# Designing an antibody Fv against mRNA interferase

An arginine stood out at the binding site on the target, mRNA interferase. It lay on a strand just beyond a loop of mixed charge, and it met two acidic side chains of the starting antibody Fv.

Target sequence: MNEIFVRGNIYLANLNPSRGAEVGKVRPVLVIQSNKLNEINYSTVNILPLTTALMNDEFLRLRVVKRNKLSHDSDVLCTQFRALDIGKFTSSAIATLNADEMQQIEQKIEWILGFND

Starting design: VH: EVQLVESGGGLVQPGGSLRLSCAASGFTIGDYDMNWVRQAPGKGLEWVGEIEVYGDIITTHYAESVKGRFTISRDDSKNSLYLQMNSLKTEDTAVYYCARYVGYRTSGKQYFYAFDPWGQGTTVTVSS VL: DIVMTQTPLSLSVTPGQPASISCKSSQSVSEFGEFDLLNWVLQKPGQSPQRLIYEASNRASGVPDRFSGSGSGTDFTLKISRVEAEDVGVYYCMQTLWHSTFGQGTKLEIK

This is the structural model for those sequences.
């Protein structure tokens, strides 16, 4: 699958090691990196994972209500930033965050990474 | 080659507590979602709860009938899953199974998910 | 909770004859618009449950080809083309989309 990743879209990916043909469950992840990197199909993609184990945390999480193919309300885990090999993605886009949601994610990342320290 | 073995069942009075264990072999328990399923005498299967793994992030979910009373945990150094059962009721009498939730890769990137393996079960009896 | 309803709840079948079990879910069991998270599980007498069919139609390793699954969305069927004595047990459909739930079970017996 030759997916062109878009910043602000949610995809499914495998975050766990595989054991031969056996794999863990795929998980929703938010693409957070610049679309300029996405356009050149860089070998890794920077993401934040989502969880259905909801917790009220205004600093470290963003609540995303269910939408499109995202079947359950979820929290974006803003402290769990990571680069994921492109081969770990298993779907096309399943949902999208709007501009306000993306701005909130960006502000949380800035705080978490200490850009205002 | 992959195997799950439950233990820790027994007889307990209502209001009591019991801790079940599920030992995994042939795979690393921390790489997969794990589940507890129970079967009351003469009844069908009932899901109890799960522990999900998101790389380093671990979450749990429970059936409403046990929420607040049961806790699922895991010890990676022992490759084992646990079910802590508190405030037991006679309705909790059942055989308790643990099961791994696993995908099997087919052609392309498609995966098909099932509970596999299941353990042999351990019996919990709650009666006065 | 997603309610899974099986029919019939019991079957008595002459060896060599076909059997069919229906499973209906109270809502779609498709996750992310891609996966029908519907499994069939067999519990033989005195044994723990074992996998049979995953994602509606895929036979698990070691399952004979006389077993087949079909359906999508909310309506699913398990068929056994020619029942054998070893097929005795209770068949459950289960969904794994949200807080996994099981059908009531269908007990298969030989006449």

All structures and outcomes here were computed, and none was measured in an experiment. The prefixes H: and L: mark the binder's heavy and light chains, while unprefixed residues belong to the target. Numbering is sequential along each chain.

## 1. H:Y54->A/H:Y101->L

H:Y54 in CDR-H2 rested against R27 and T51, and H:Y101 in CDR-H3 against K25. In this variant, the predicted interaction with the target was strengthened, and it became the current lead.

H:A54 kept the R27 contact, while H:L101 only grazed K25. One or both rings may have been too bulky, but their effects were not separated.

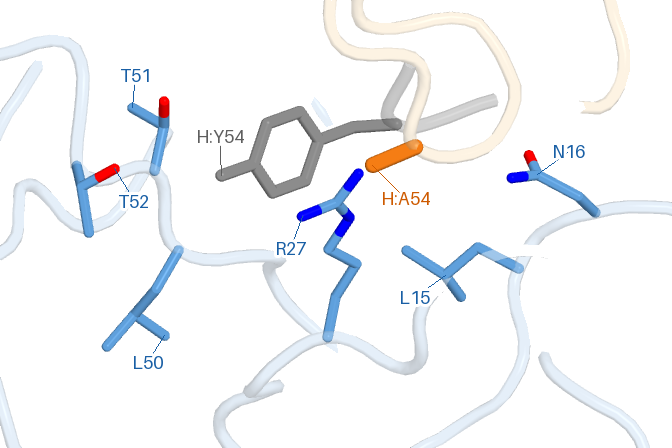
H:Y54->A near R27 and T51, with the old side chain gray, the new one orange and target residues blue. Dashes in these pictures mark polar contacts in a single prediction; the text counts only contacts that most of the models share.

## 2. H:Y111->V/L:L97->R

H:Y111 in CDR-H3 lay against V26, and L:L97 in CDR-L3 brushed K25 and H72. Incorporating the pair was predicted to leave affinity about the same, so the current lead stayed.

H:V111 touched V23, and L:R97 skimmed K25, S71 and H72. H:K109 gained contact with T90 as H:H61 left A53, so small gains and losses may have cancelled.

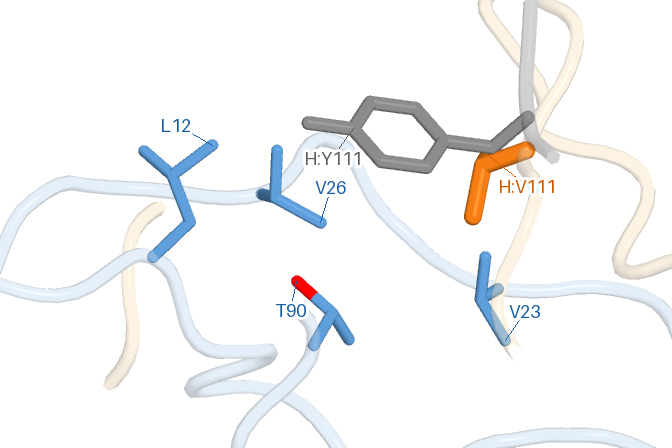
H:Y111->V beside V23, V26 and T90.

## 3. H:Y32->M/H:G55->T

H:Y32 in CDR-H1 covered V23 and G24, while the backbone of H:G55 in CDR-H2 hydrogen-bonded to L15 and N16. The prediction was a probable impairment of binding, and the pair was dropped.

H:M32 kept only V23, and H:T55 traded its hydrogen bonds for contact with P49. Backbone bonds from H:V53 to N16 and H:R105 to A21 also disappeared. Replacing glycine with a branched residue may have distorted CDR-H2, though the lost ring could also have mattered.

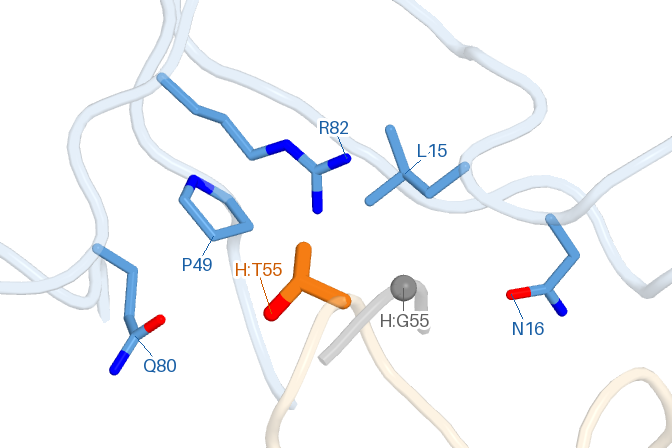
H:G55->T with L15, N16 and P49.

## 4. H:V53->Y/H:R100->K

The backbone of H:V53 in CDR-H2 hydrogen-bonded to N16 and R27, and H:R100 in CDR-H3 formed a salt bridge with E22. Once these substitutions were introduced, the modelled interaction weakened greatly, and neither was kept.

The binder could not be placed reliably. Tyrosine may have crowded CDR-H2, or lysine, though still positive, may have missed arginine's geometry at E22.

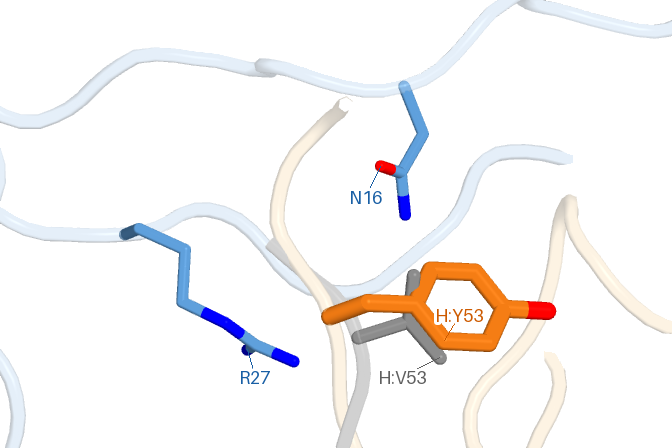
H:V53->Y next to N16 and R27.

## 5. H:Y113->D/L:F32->L

H:Y113 in CDR-H3 lay along K25 and hydrogen-bonded to the V26 backbone. L:F32 in CDR-L1 nestled against L12, K69 and I94. In models of the complex, this variant bound far less favorably than the current lead and was set aside.

No dependable binding arrangement emerged. Both substitutions removed an aromatic ring, plausibly costing packing, and aspartate was probably too short to reach V26.

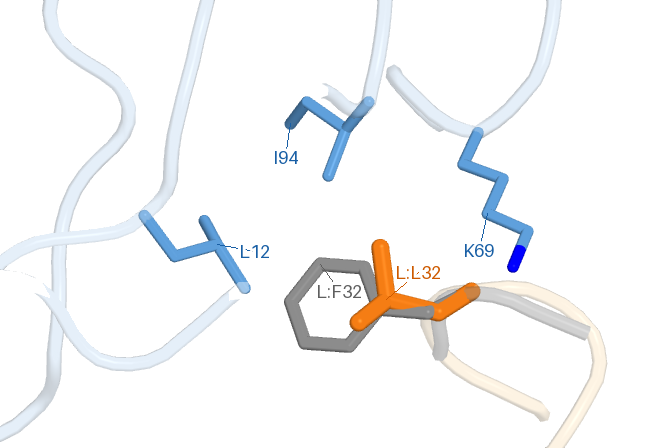
L:F32->L among L12, K69 and I94.

## 6. H:G26->W/H:E52->Q/H:T59->I/H:G103->K

H:G26 in CDR-H1 and H:G103 in CDR-H3 made backbone hydrogen bonds to R19 and V23, respectively. In CDR-H2, H:E52 formed a salt bridge with R27, and H:T59 touched A53. With these substitutions, predicted binding suffered severely, and the current lead stood.

The complex was too uncertain to read. Lost charge pairing at R27 or bulk at either glycine could have been responsible.

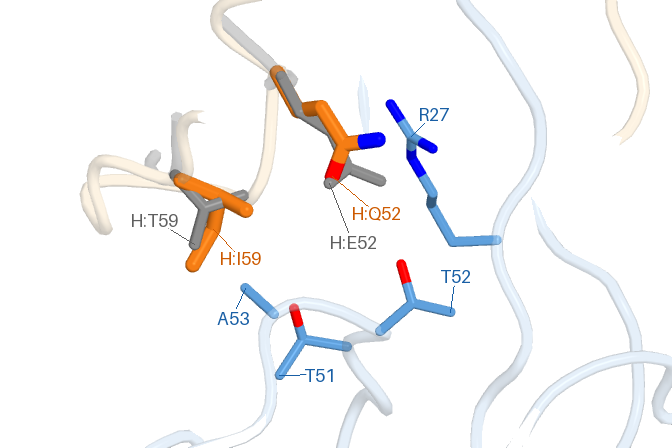
H:T59->I/H:E52->Q laid onto the earlier design's pose, near R27 and A53.

## 7. H:A54->L/H:R105->S/H:Y111->R/H:Y113->W

H:A54 touched R27. In CDR-H3, H:R105 paired backbones with A21, H:Y111 met V26, and H:Y113 engaged K25 and the V26 backbone. In this variant, the computed interaction was sharply weakened, and nothing was carried forward.

No trustworthy structure resulted. Tryptophan may have failed to reproduce tyrosine's hydrogen bond, or leucine may have crowded R27, but no substitution was isolated.

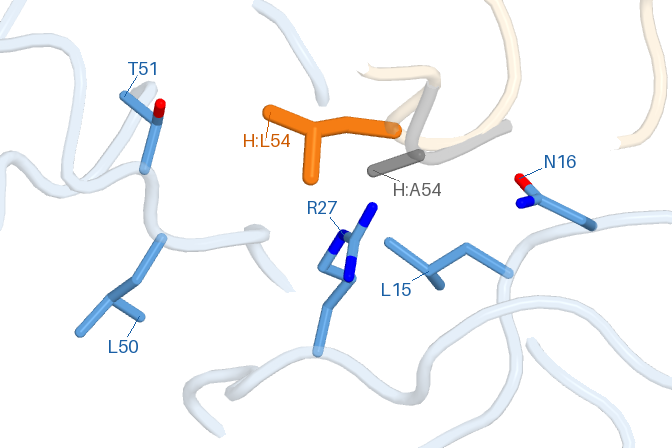
H:A54->L near N16, R27 and T51.

## 8. H:V102->L/H:G103->L

In CDR-H3, H:V102 sat against E22, and H:G103 paired backbones with V23. Incorporating both leucines was predicted to reduce affinity greatly, so they were discarded.

The binder's position was left uncertain. Backbone pairing requires a close approach, which larger side chains may have blocked.

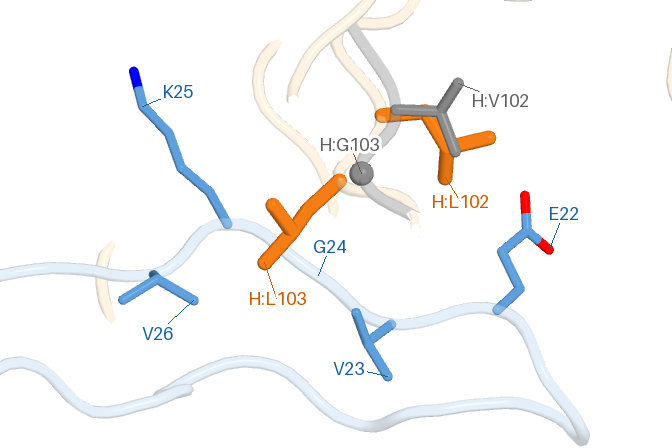
H:V102->L/H:G103->L alongside E22, V23 and G24.

## 9. H:K109->G/H:Q110->H/L:S30->L/L:L97->R

H:K109 and H:Q110 in CDR-H3 had no stable target contact. L:S30 in CDR-L1 grazed S71, and L:L97 brushed K25 and H72. The prediction was a probable improvement in binding, and this variant became the current lead.

The new residues still touched the target lightly or not at all. Nearby, L:E31 gained a hydrogen bond to H72, L:F32 exchanged K69 for P28, and L:F35 reached V26. CDR-L1 may have settled more snugly, though no single substitution could be credited.

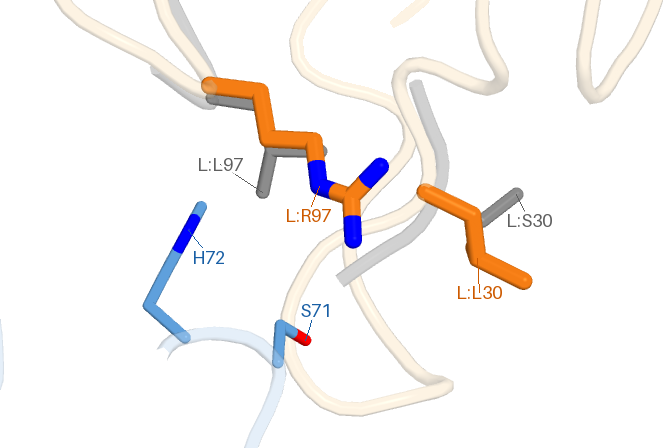
L:S30->L/L:L97->R beside S71 and H72.

## 10. H:Y113->L

H:Y113 still leaned on K25 and hydrogen-bonded to the V26 backbone. Once leucine was introduced, the predicted interaction weakened drastically, so tyrosine stayed.

H:L113 retained K25 but lost the hydrogen bond. H:Y32 left V23 and G24 for E22, and new salt bridges from H:D33 and H:E52 to K25 did not compensate. Tyrosine's reach and hydroxyl probably anchored the target loop, consistent with the earlier aspartate and tryptophan variants.

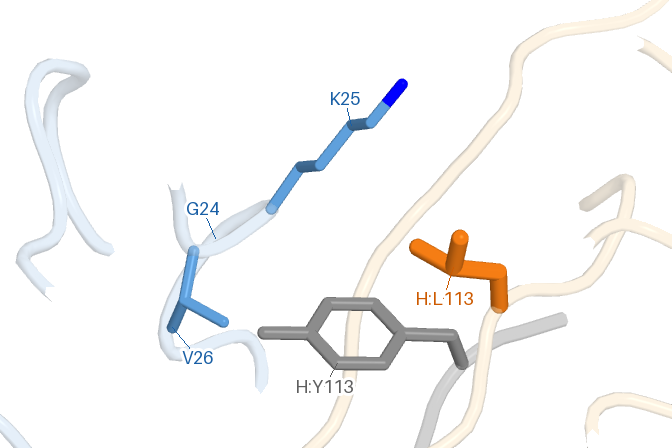
H:Y113->L with G24, K25 and V26.

## 11. H:Y111->V

H:Y111 now contacted V23, V26 and T90. In models of the complex, the valine variant bound more favorably than the current lead and replaced it.

H:V111 touched only V23, and L:T96 lost a backbone hydrogen bond to K25, so the contacts did not explain the gain. Valine had been part of a neutral pair in variant 2, suggesting that its value depended on its surroundings, perhaps the altered H:G109 and H:H110.

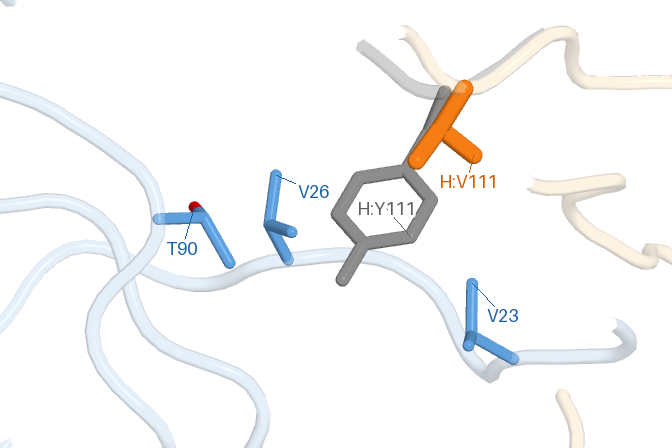
H:Y111->V near V23, V26 and T90.

## 12. H:I29->L/L:L37->R

Neither H:I29 in CDR-H1 nor L:L37 in CDR-L1 touched the target consistently. With this pair, predicted binding improved, and both substitutions joined the current lead.

The replacements made no lasting target contact either. However, H:R105 gained hydrogen bonds to the G87 and F89 backbones, and H:D33 met K25. Some contacts faded, including H:Y104 with E22. The effect was presumably indirect, through loop positioning.

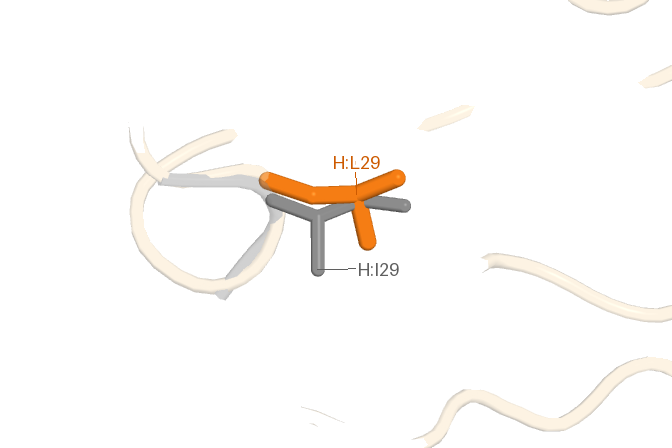
H:I29->L, with no target residue close enough to be drawn.

## 13. H:Y32->I/H:V102->F

H:Y32 lay over V23 and G24, and H:V102 against E22. In this variant, the modelled interaction was greatly weakened, and the current lead was retained.

The new contacts could not be assigned reliably. Losing the H:Y32 ring echoed variant 3, and enlarging H:V102 echoed variant 8, so either may have disturbed the fit to the target loop.

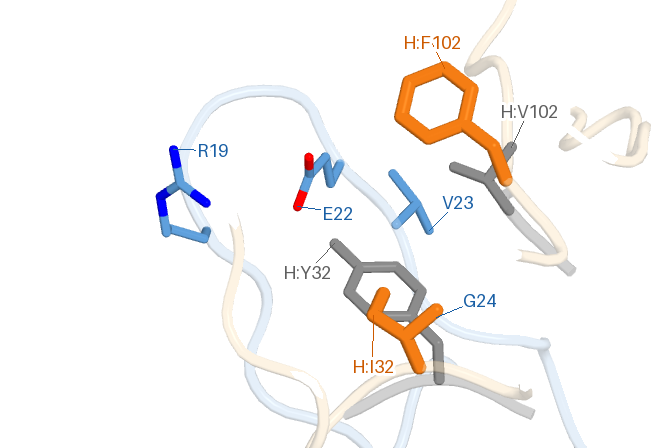
H:Y32->I/H:V102->F around E22, V23 and G24.

## 14. H:V53->K/H:R105->E

H:V53 made backbone hydrogen bonds to N16 and R27, while H:R105 bonded to the backbones of A21, G87 and F89. Predicted binding suffered with this pair, which was not adopted.

H:K53 merely brushed N16 and R27, and H:G55 lost its bond to N16. H:E105 kept only the A21 pairing. Lysine may have been repelled by R27, and a glutamate side chain could not replace arginine as a hydrogen-bond donor.

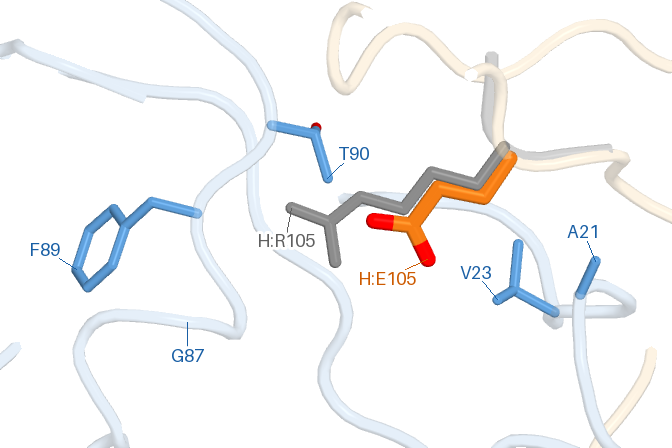
H:R105->E near A21, G87 and F89.

## The final design

Variant 12 was the best overall, with a confidently modelled interface and far better predicted binding than the start. It carried H:I29->L/H:Y54->A/H:Y101->L/H:K109->G/H:Q110->H/H:Y111->V and L:S30->L/L:L37->R/L:L97->R.

Final sequence: VH: EVQLVESGGGLVQPGGSLRLSCAASGFTLGDYDMNWVRQAPGKGLEWVGEIEVAGDIITTHYAESVKGRFTISRDDSKNSLYLQMNSLKTEDTAVYYCARLVGYRTSGGHVFYAFDPWGQGTTVTVSS VL: DIVMTQTPLSLSVTPGQPASISCKSSQSVLEFGEFDRLNWVLQKPGQSPQRLIYEASNRASGVPDRFSGSGSGTDFTLKISRVEAEDVGVYYCMQTRWHSTFGQGTKLEIK

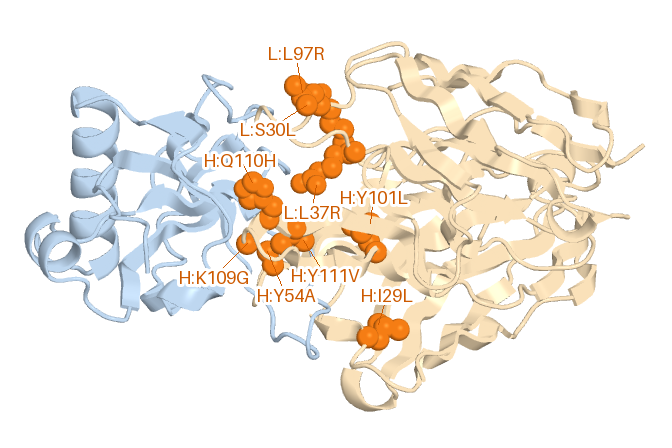
The whole final complex, with the target pale blue, the binder pale orange and side chains that differ from the start as orange spheres.

## What the target wanted from a binder

The predictions favored a close fit along the loop from A21 to V26. The clearest preference was tyrosine at H:113, spanning K25 to bond with the V26 backbone. Evidence from combined substitutions also supported aromatic H:Y32, compact H:V102 and glycine at H:103, with H:R100 pairing with E22 and H:R105 reaching the G87 and F89 backbones.

Around R27 and N16, the favored designs held acidic H:D33 and H:E52 alongside small, uncharged H:V53, H:A54 and H:G55. Aliphatic residues sufficed at H:101 and H:111. On the light chain, L:F32 covered the hydrophobic patch of L12, P28, L70 and I94, while L:E31, L:R97 and L:W98 surrounded H72.

The predictions disfavored variants that replaced H:Y113, enlarged hydrogen-bonding glycines, or removed the charge at H:52 or H:105, though only the first was tested alone.